Q: A loop tryptophan stands out at this site on the target, a pyridoxamine 5'-phosphate oxidase N-terminal domain-containing protein from Priestia koreensis.

The target is: MSDMLQDQIVHVLDHHRVGILTTLHEKKPHSRLMTFSHEDLVLYSPINRRTFSVEEIEKQETVHILLGYEWSGSKNSYVEIEALAKVEESEEIRERFWTDDLLAWIDEPKEHNYLLVQFTPQSIRFFKDGKSKAQTL

The starting minibinder, 69 residues long, is: QEYDYDEALEKVRAQARAQVAAGRTNALQLELDFESDVEIDEDDEEEVAEYARFFNRLVAQVLAEVLGQ

Folding the sequences together gives this model.
């Protein structure tokens, strides 16, 4: 059963790239759209150093992701992820997640402005087919 | 937090409308961002988590309205 739940979660991660990340900034939640990739259940997101405050995740590494959610009343499956966020220090991993699409919003030179944030899940709440009751991994 | 939900929603809508007026209408640009007016006890991990999940859903509602998602 846990393998089935994990497979359903991975399915959501495979089919939805854009989600919402909420961090804490000076005692207040702060949210923005992010593009997410993943390997297994570990998520990654490219950021532009000039527009994303790394300090927020350094001060409060526990962050909250909503991915796959459709407000319009769709009955799709989605996830809420509580994760530990950190800037990925491996250049190999950072380059593995680079795509040329990022040139549209990551300022050159990418050595200065492209960062990758790793999100290690602490809790994943899966909502099957828009149901209100979560299945937790 | 019934009262806080309606007030939070209107303020996030105002933020979204301001960003759209500034030409930030493409989610792939990753420039849309929102800040809650609500202060929380950052040491209360349960309160932080509950409000963050609430705020995520609220932002999702506003984005669907503004971006037509």
């Amino acid at each position: 059963m846990s393998d089935m739940l994990q497979d359903q979660i991975v399915h959501v991660l495979d089919h939805h790239r854009v989600g919402i990340l909420t961090t804490l900034h000076e005692k207040k939640p702060h949210s923005r759209l992010m593009t997410f990739s993943h390997e297994d259940l570990v998520l990654y997101s490219p950021i532009n150093r000039r527009t994303f405050s790394v300090e927020e995740i350094e001060k409060q590494e526990t962050v909250h992701i909503l991915l796959g959610y459709e407000w319009s009343g769709s009955k799709n499956s989605y996830v809420e992820i509580e994760a530990l966020a950190k800037v990925e220090e491996s250049e190999e991993i950072r380059e593995r997640f680079w795509t040329d699409d990022l040139l549209a919003w990551i300022d050159e030179p990418k050595e200065h402005n492209y960062l990758l944030v790793q999100f290690t899940p602490q809790s994943i709440r899966f909502f099957k087919d828009g149901k209100s009751k979560a299945q937790t991994l | 937090q019934e009262y806080d939900y309606d007030e939070a929603l209107e303020k996030v809508r105002a933020q979204a409308r301001a960003q759209v007026a500034a030409g930030r209408t493409n989610a792939l640009q990753l420039e849309l961002d929102f800040e809650s007016d609500v202060e929380i006890d950052e040491d209360d991990e349960e309160e932080v988590a509950e409000y963050a999940r609430f705020f995520n859903r609220l932002v999702a509602q506003v984005l669907a309205e503004v971006l037509g998602q």

How do they meet?

A: The binder's second helix reaches that tryptophan, while its strand and flanking loops hydrogen bond with the target's backbone. All structures and outcomes here are predictions, with no affinity measurements behind them. Each step mutates the parent sequence, meaning the best binder so far.

Q: What does F55A do?

A: Binder Phe55 rests against target Pro29 and Ser31. The mutation is predicted to be very harmful. Alanine keeps only the Pro29 contact, probably leaving empty space where the ring sat.

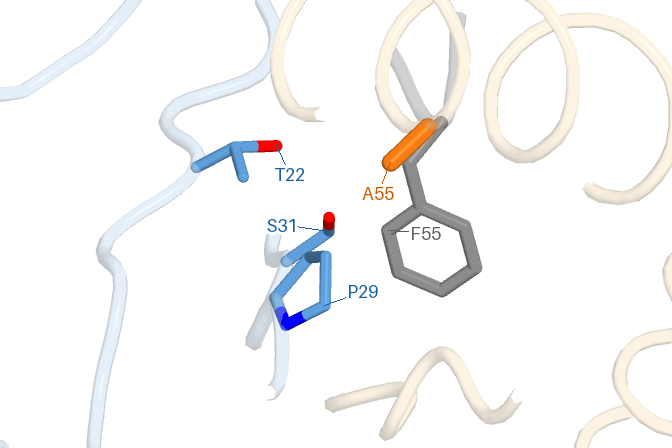
F55A beside target Thr22, Pro29 and Ser31, with the old side chain gray, the new one orange and target residues blue. Dashes in these pictures mark polar contacts in a single prediction; only those that persist from model to model count as bonds in the text.

Q: And F34S with N56D?

A: Binder Phe34 pairs backbones with target Ser31. Binder Asn56 touches target Ile20 and Leu66 and hydrogen bonds to Thr22 and the His64 backbone. This step ranks far lower. The pose shifts, Ser34 meets target Lys27, and Asp56 bonds to Thr22 and His64 but leaves the hydrophobic pair. Losing the ring or burying a charge could be responsible.

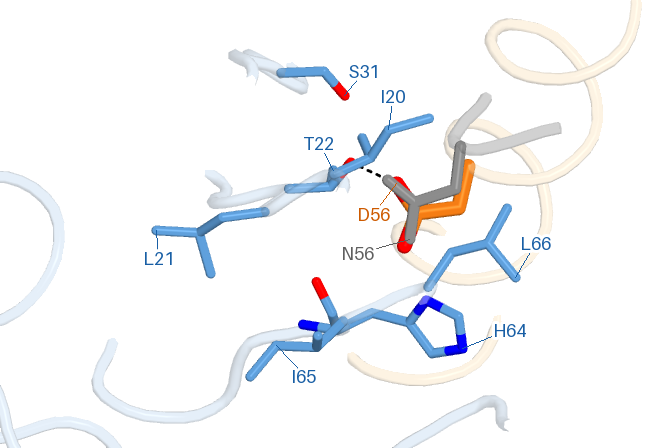
N56D among target Ile20, Thr22, His64 and Leu66.

Q: What about L28V with Q61E?

A: Binder Leu28 has no stable partner, and Gln61 lies against the target's tryptophan, Trp71. The pair comes out behind in the prediction. Val28 grazes target Trp105, and Glu61 hydrogen bonds to target Tyr69. Leaving Trp71 may cost something, though the mutations cannot be separated.

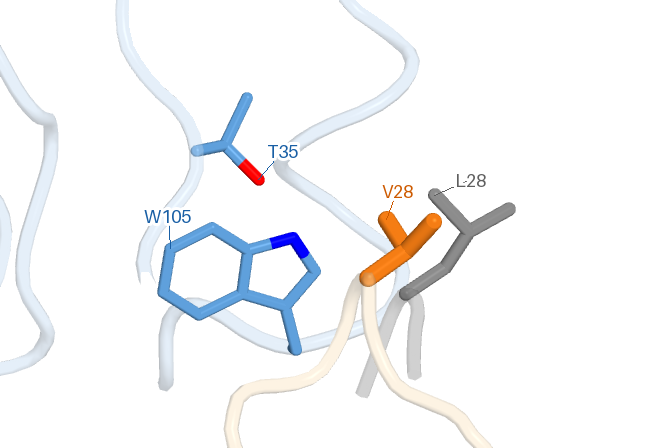
L28V near target Thr35 and Trp105.

Q: How does V59I fare?

A: Binder Val59, on the second helix, touches target Ile20. The mutation is expected to enhance affinity and enters the parent sequence. Ile59 keeps Ile20 and also reaches target Ser31 and Leu33, so its extra carbon probably fills a largely hydrophobic gap over the target's strands.

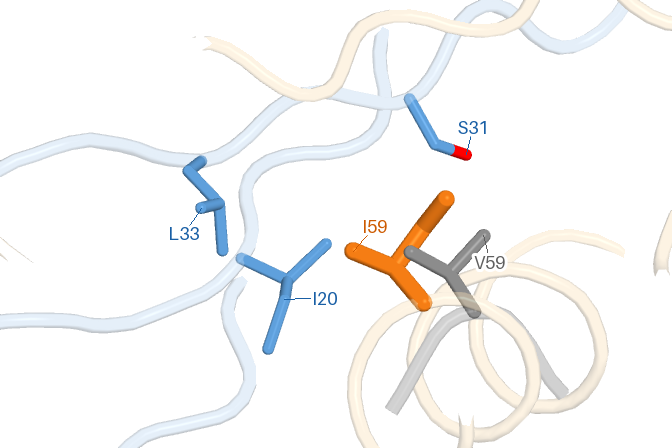
V59I with target Ile20, Ser31 and Leu33.

Q: What happens with F34T and V38D?

A: Binder Phe34 has its backbone bond to target Ser31, while Val38 skims target Lys27, Lys28 and Pro29. The variant ranks far below the new parent sequence. Neither replacement holds a contact, and the binder shifts. Losing hydrophobic bulk may unsettle the strand and adjoining loop.

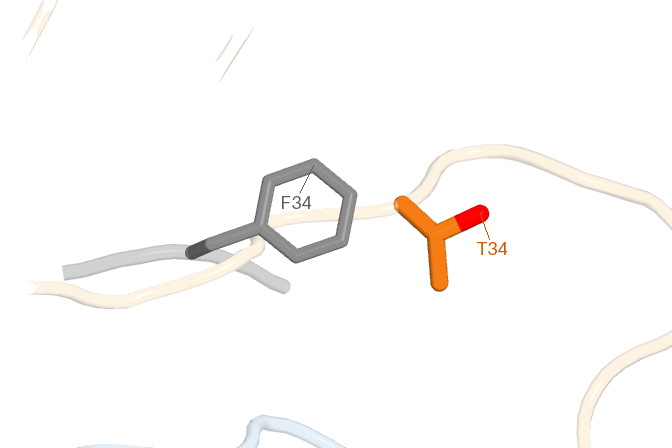
F34T, with the old binder laid onto the new pose and no target residue close enough to draw.

Q: And F34R with E35L?

A: Next to binder Phe34 and its bond to target Ser31, Glu35 hydrogen bonds to target His25 and lies against His30. The prediction puts this step far behind. No reliable pose emerges, so there are no new contacts to explain it.

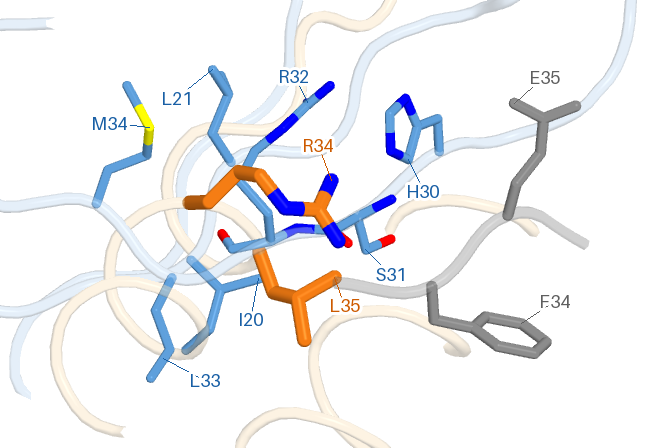
F34R and E35L laid onto the earlier pose, near target His30, Ser31, Arg32 and Leu33.

Q: What does A52V do?

A: Binder Ala52 sits against target Thr22 and His64. The mutation is expected to reduce affinity sharply. Valine touches Thr22 and target Leu66, and binder Asn56 loses its bond to the His64 backbone. A branched side chain probably crowds a spot where the helix lies close.

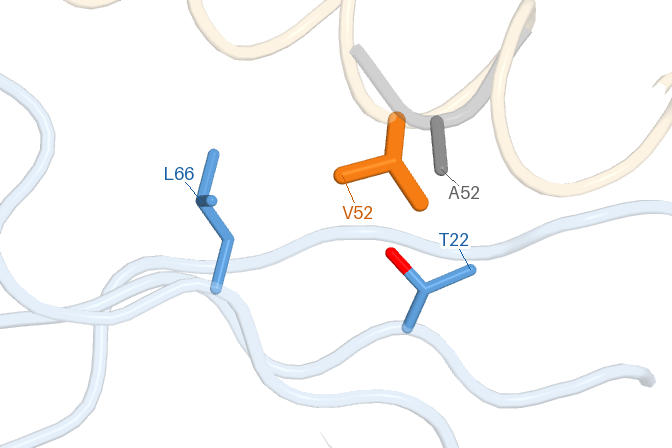
A52V by target Thr22 and Leu66, with the old binder laid onto the new pose.

Q: How about L32F with E42L?

A: Binder Leu32 nestles against target Leu33 and pairs with its backbone, while Glu42 touches target Lys27. Together the mutations are predicted to be very harmful. Leu42 keeps Lys27, but Phe32 bonds to the backbone of target Ser31 instead, suggesting that the pairing has slipped.

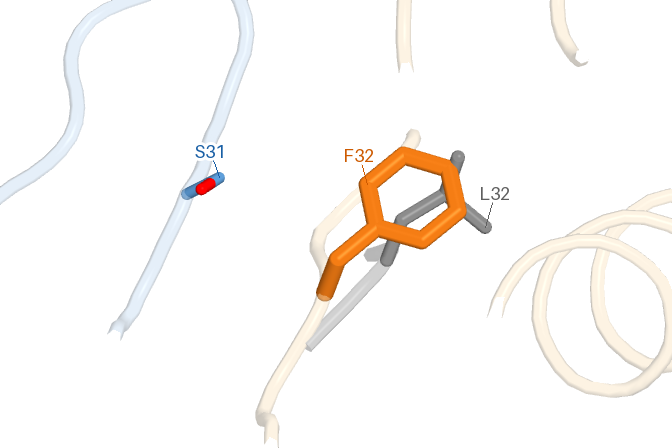
L32F by target Ser31, with the old binder laid onto the new pose.

Q: And L30I?

A: Binder Leu30, in a loop, only brushes target Leu33. This step ranks far lower. Ile30 reaches target Met34 and Trp105, but binder Leu32 loses its hold on Leu33. The new contacts apparently come at the expense of more useful ones.

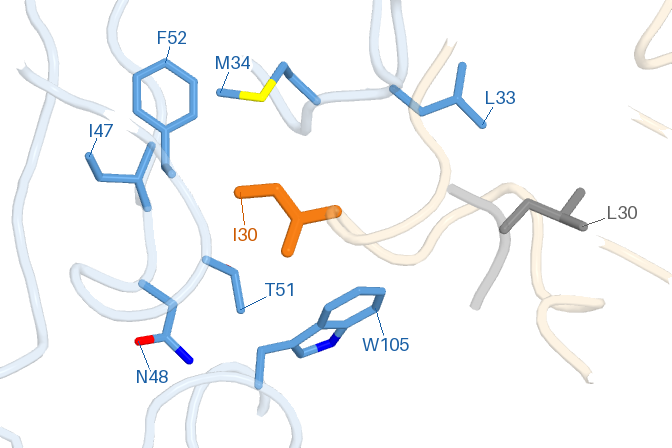
L30I near target Leu33, Met34 and Trp105, with the old binder laid onto the new pose.

Q: What if L32F comes with N56A?

A: Binder Leu32 holds target Leu33, and Asn56 engages target Ile20, Thr22, His64 and Leu66. A large drop in affinity is expected. Phe32 keeps the Leu33 contacts this time, whereas Ala56 touches only target Tyr69. The missing amide hydrogen bonds are a plausible cause, but neither mutation appears alone.

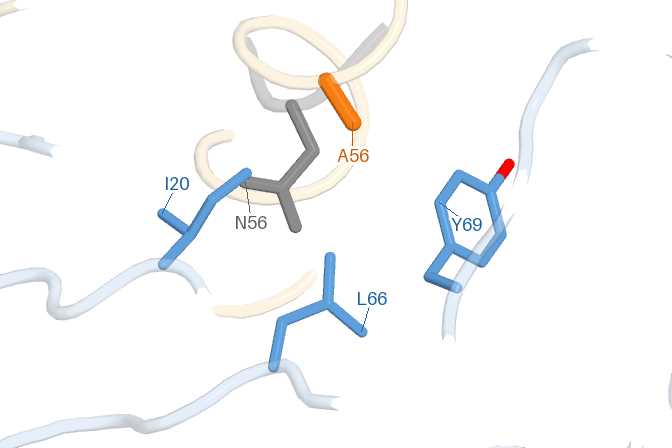
N56A with target Ile20, Leu66 and Tyr69, the old binder laid onto the new pose.

Q: What about V38A?

A: Binder Val38 lightly touches target Lys27, Lys28 and Pro29. The mutation comes out behind in the prediction. Alanine grazes only Lys27, and binder Leu32 loses its backbone bond to target Leu33. Valine may help shape the binder's loop.

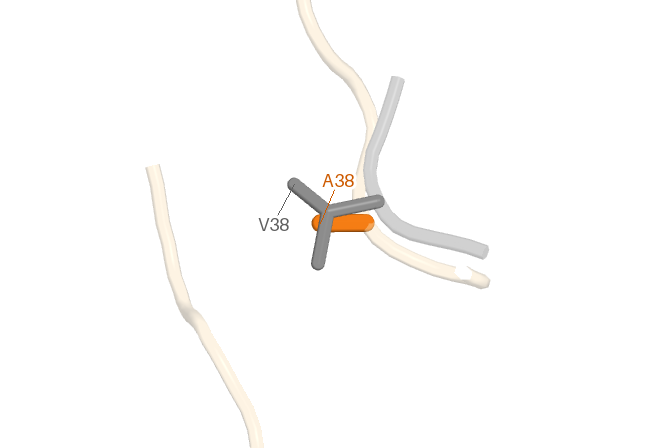
V38A, with the old binder laid onto the new pose and no target residue close enough to draw.

Q: And V38I with I59D?

A: Binder Val38 skims that same target stretch, while Ile59 covers target Ile20, Ser31 and Leu33. The pair ranks far lower. Ile38 makes only faint contact, and Asp59 keeps Ile20 and hydrogen bonds to Ser31 but loses Leu33. Burying a carboxylate probably costs more than that bond repays, although Ile38 may contribute.

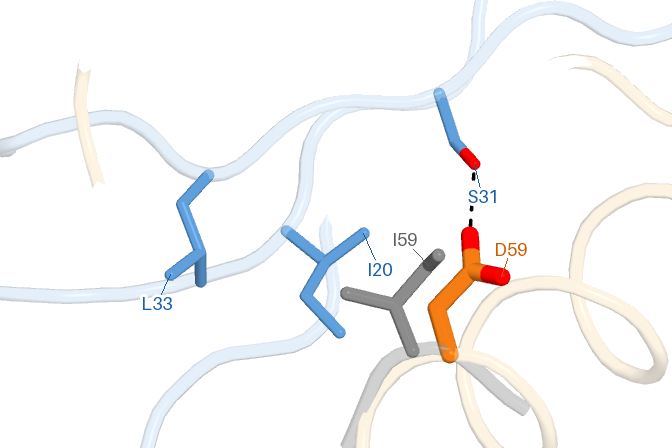
I59D with target Ile20, Ser31 and Leu33.

Q: What does E35D do?

A: Binder Glu35 bonds to target His25 and touches His30, close to the like charge of target Glu56. The mutation is predicted to be very harmful. Asp35 has no lasting contact. With the charge unchanged, shorter reach is the likely problem.

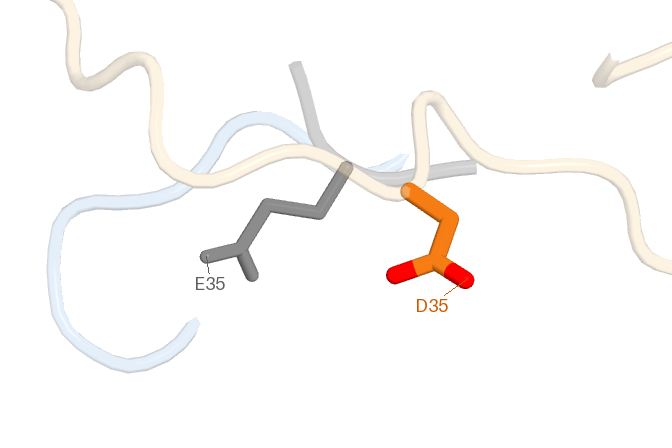
E35D, with the old binder laid onto the new pose and no target residue close enough to draw.

Q: How do L28Q and Q61R fare?

A: In the current parent sequence, Leu28 touches target Val18 and Gln61 touches target Trp71. The pair is predicted to be helpful, and both mutations are carried forward. Gln28 and Arg61 keep those partners, while binder Ala64 loses Trp71. Arginine can interact favorably with an aromatic ring, but the contacts neither explain the gain nor show which mutation supplies it.

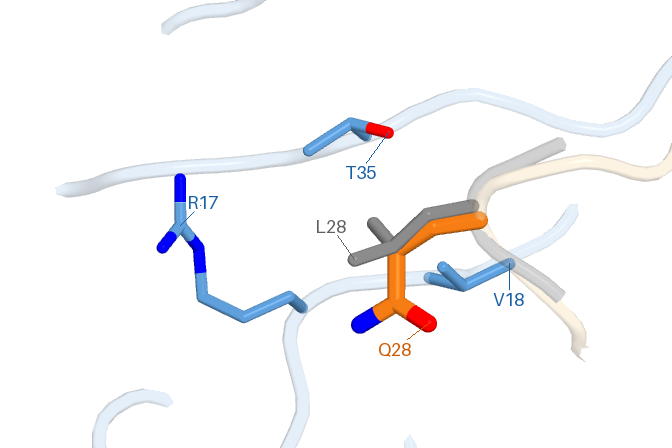
L28Q near target Arg17, Val18 and Thr35.

Q: What about E39D?

A: Binder Glu39 lies along target Lys27 and Lys28. This step falls far behind the updated parent sequence in the prediction. Asp39 keeps Lys27 and forms a salt bridge with Lys28, but the binder's strand loses packing against target His25 and His30. The shorter side chain may pull its loop out of place.

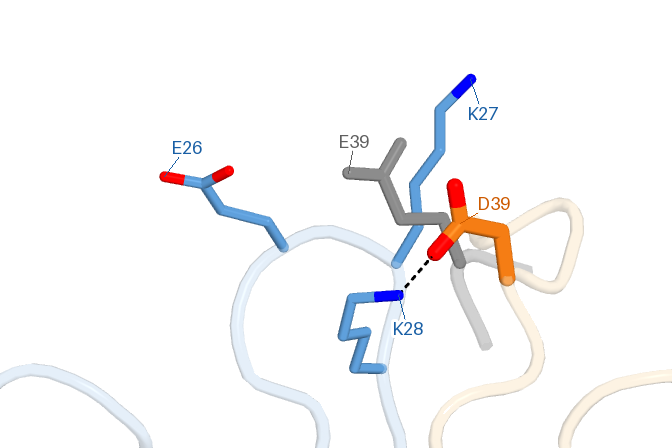
E39D beside target Glu26, Lys27 and Lys28.

Q: And E31Q with F34Y?

A: Binder Glu31 grazes target Leu33, and Phe34 pairs with target Ser31. The step is predicted to be harmless, ranking about level, so the parent sequence stays. Gln31 brushes target Trp105 and Tyr34 preserves the backbone bond, suggesting that either aromatic ring can support the strand.

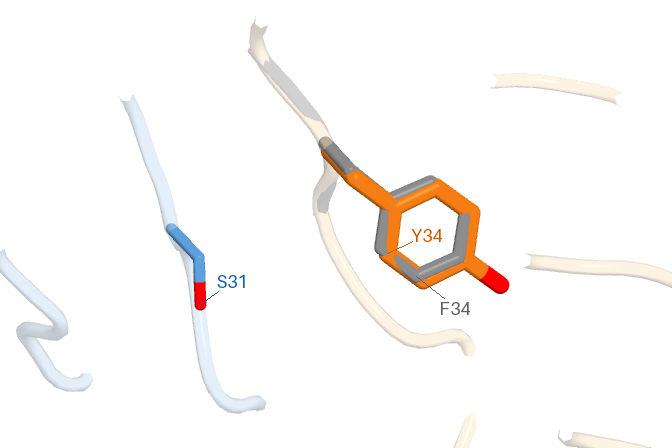
F34Y beside target Ser31.

Q: Which design is best overall?

A: The one carrying L28Q, V59I and Q61R, which ranks far above the start and has a confidently predicted interface.

Its sequence is: QEYDYDEALEKVRAQARAQVAAGRTNAQQLELDFESDVEIDEDDEEEVAEYARFFNRLIARVLAEVLGQ

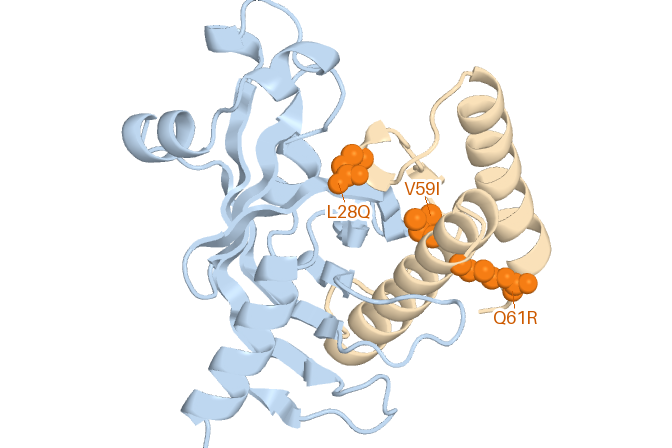
The final complex, with the target pale blue, the binder pale orange and side chains that differ from the start as orange spheres.

Q: What does this target want from a binder?

A: On the binder's helix, the predictions favor a close fit: small Ala52 by target Thr22, bulky Phe55 on target Pro29, and hydrophobic Ile59 across target Ile20 and Leu33. They also appear to favor Asn56, a neutral amide bonding to target Thr22 and His64, and Arg61 on target Trp71 together with Gln28, though that evidence comes from paired mutations.

Along the binder's strand and loops, they favor intact backbone pairing with target Lys27, Pro29, Ser31 and Leu33. That goes with keeping binder Leu30, Leu32 and Val38, probably an aromatic ring at 34, and the full length of glutamate at 35 and 39. They argue against crowding position 52, trimming 55, putting an acid at 59, or gaining a local contact at the expense of the strand's fit.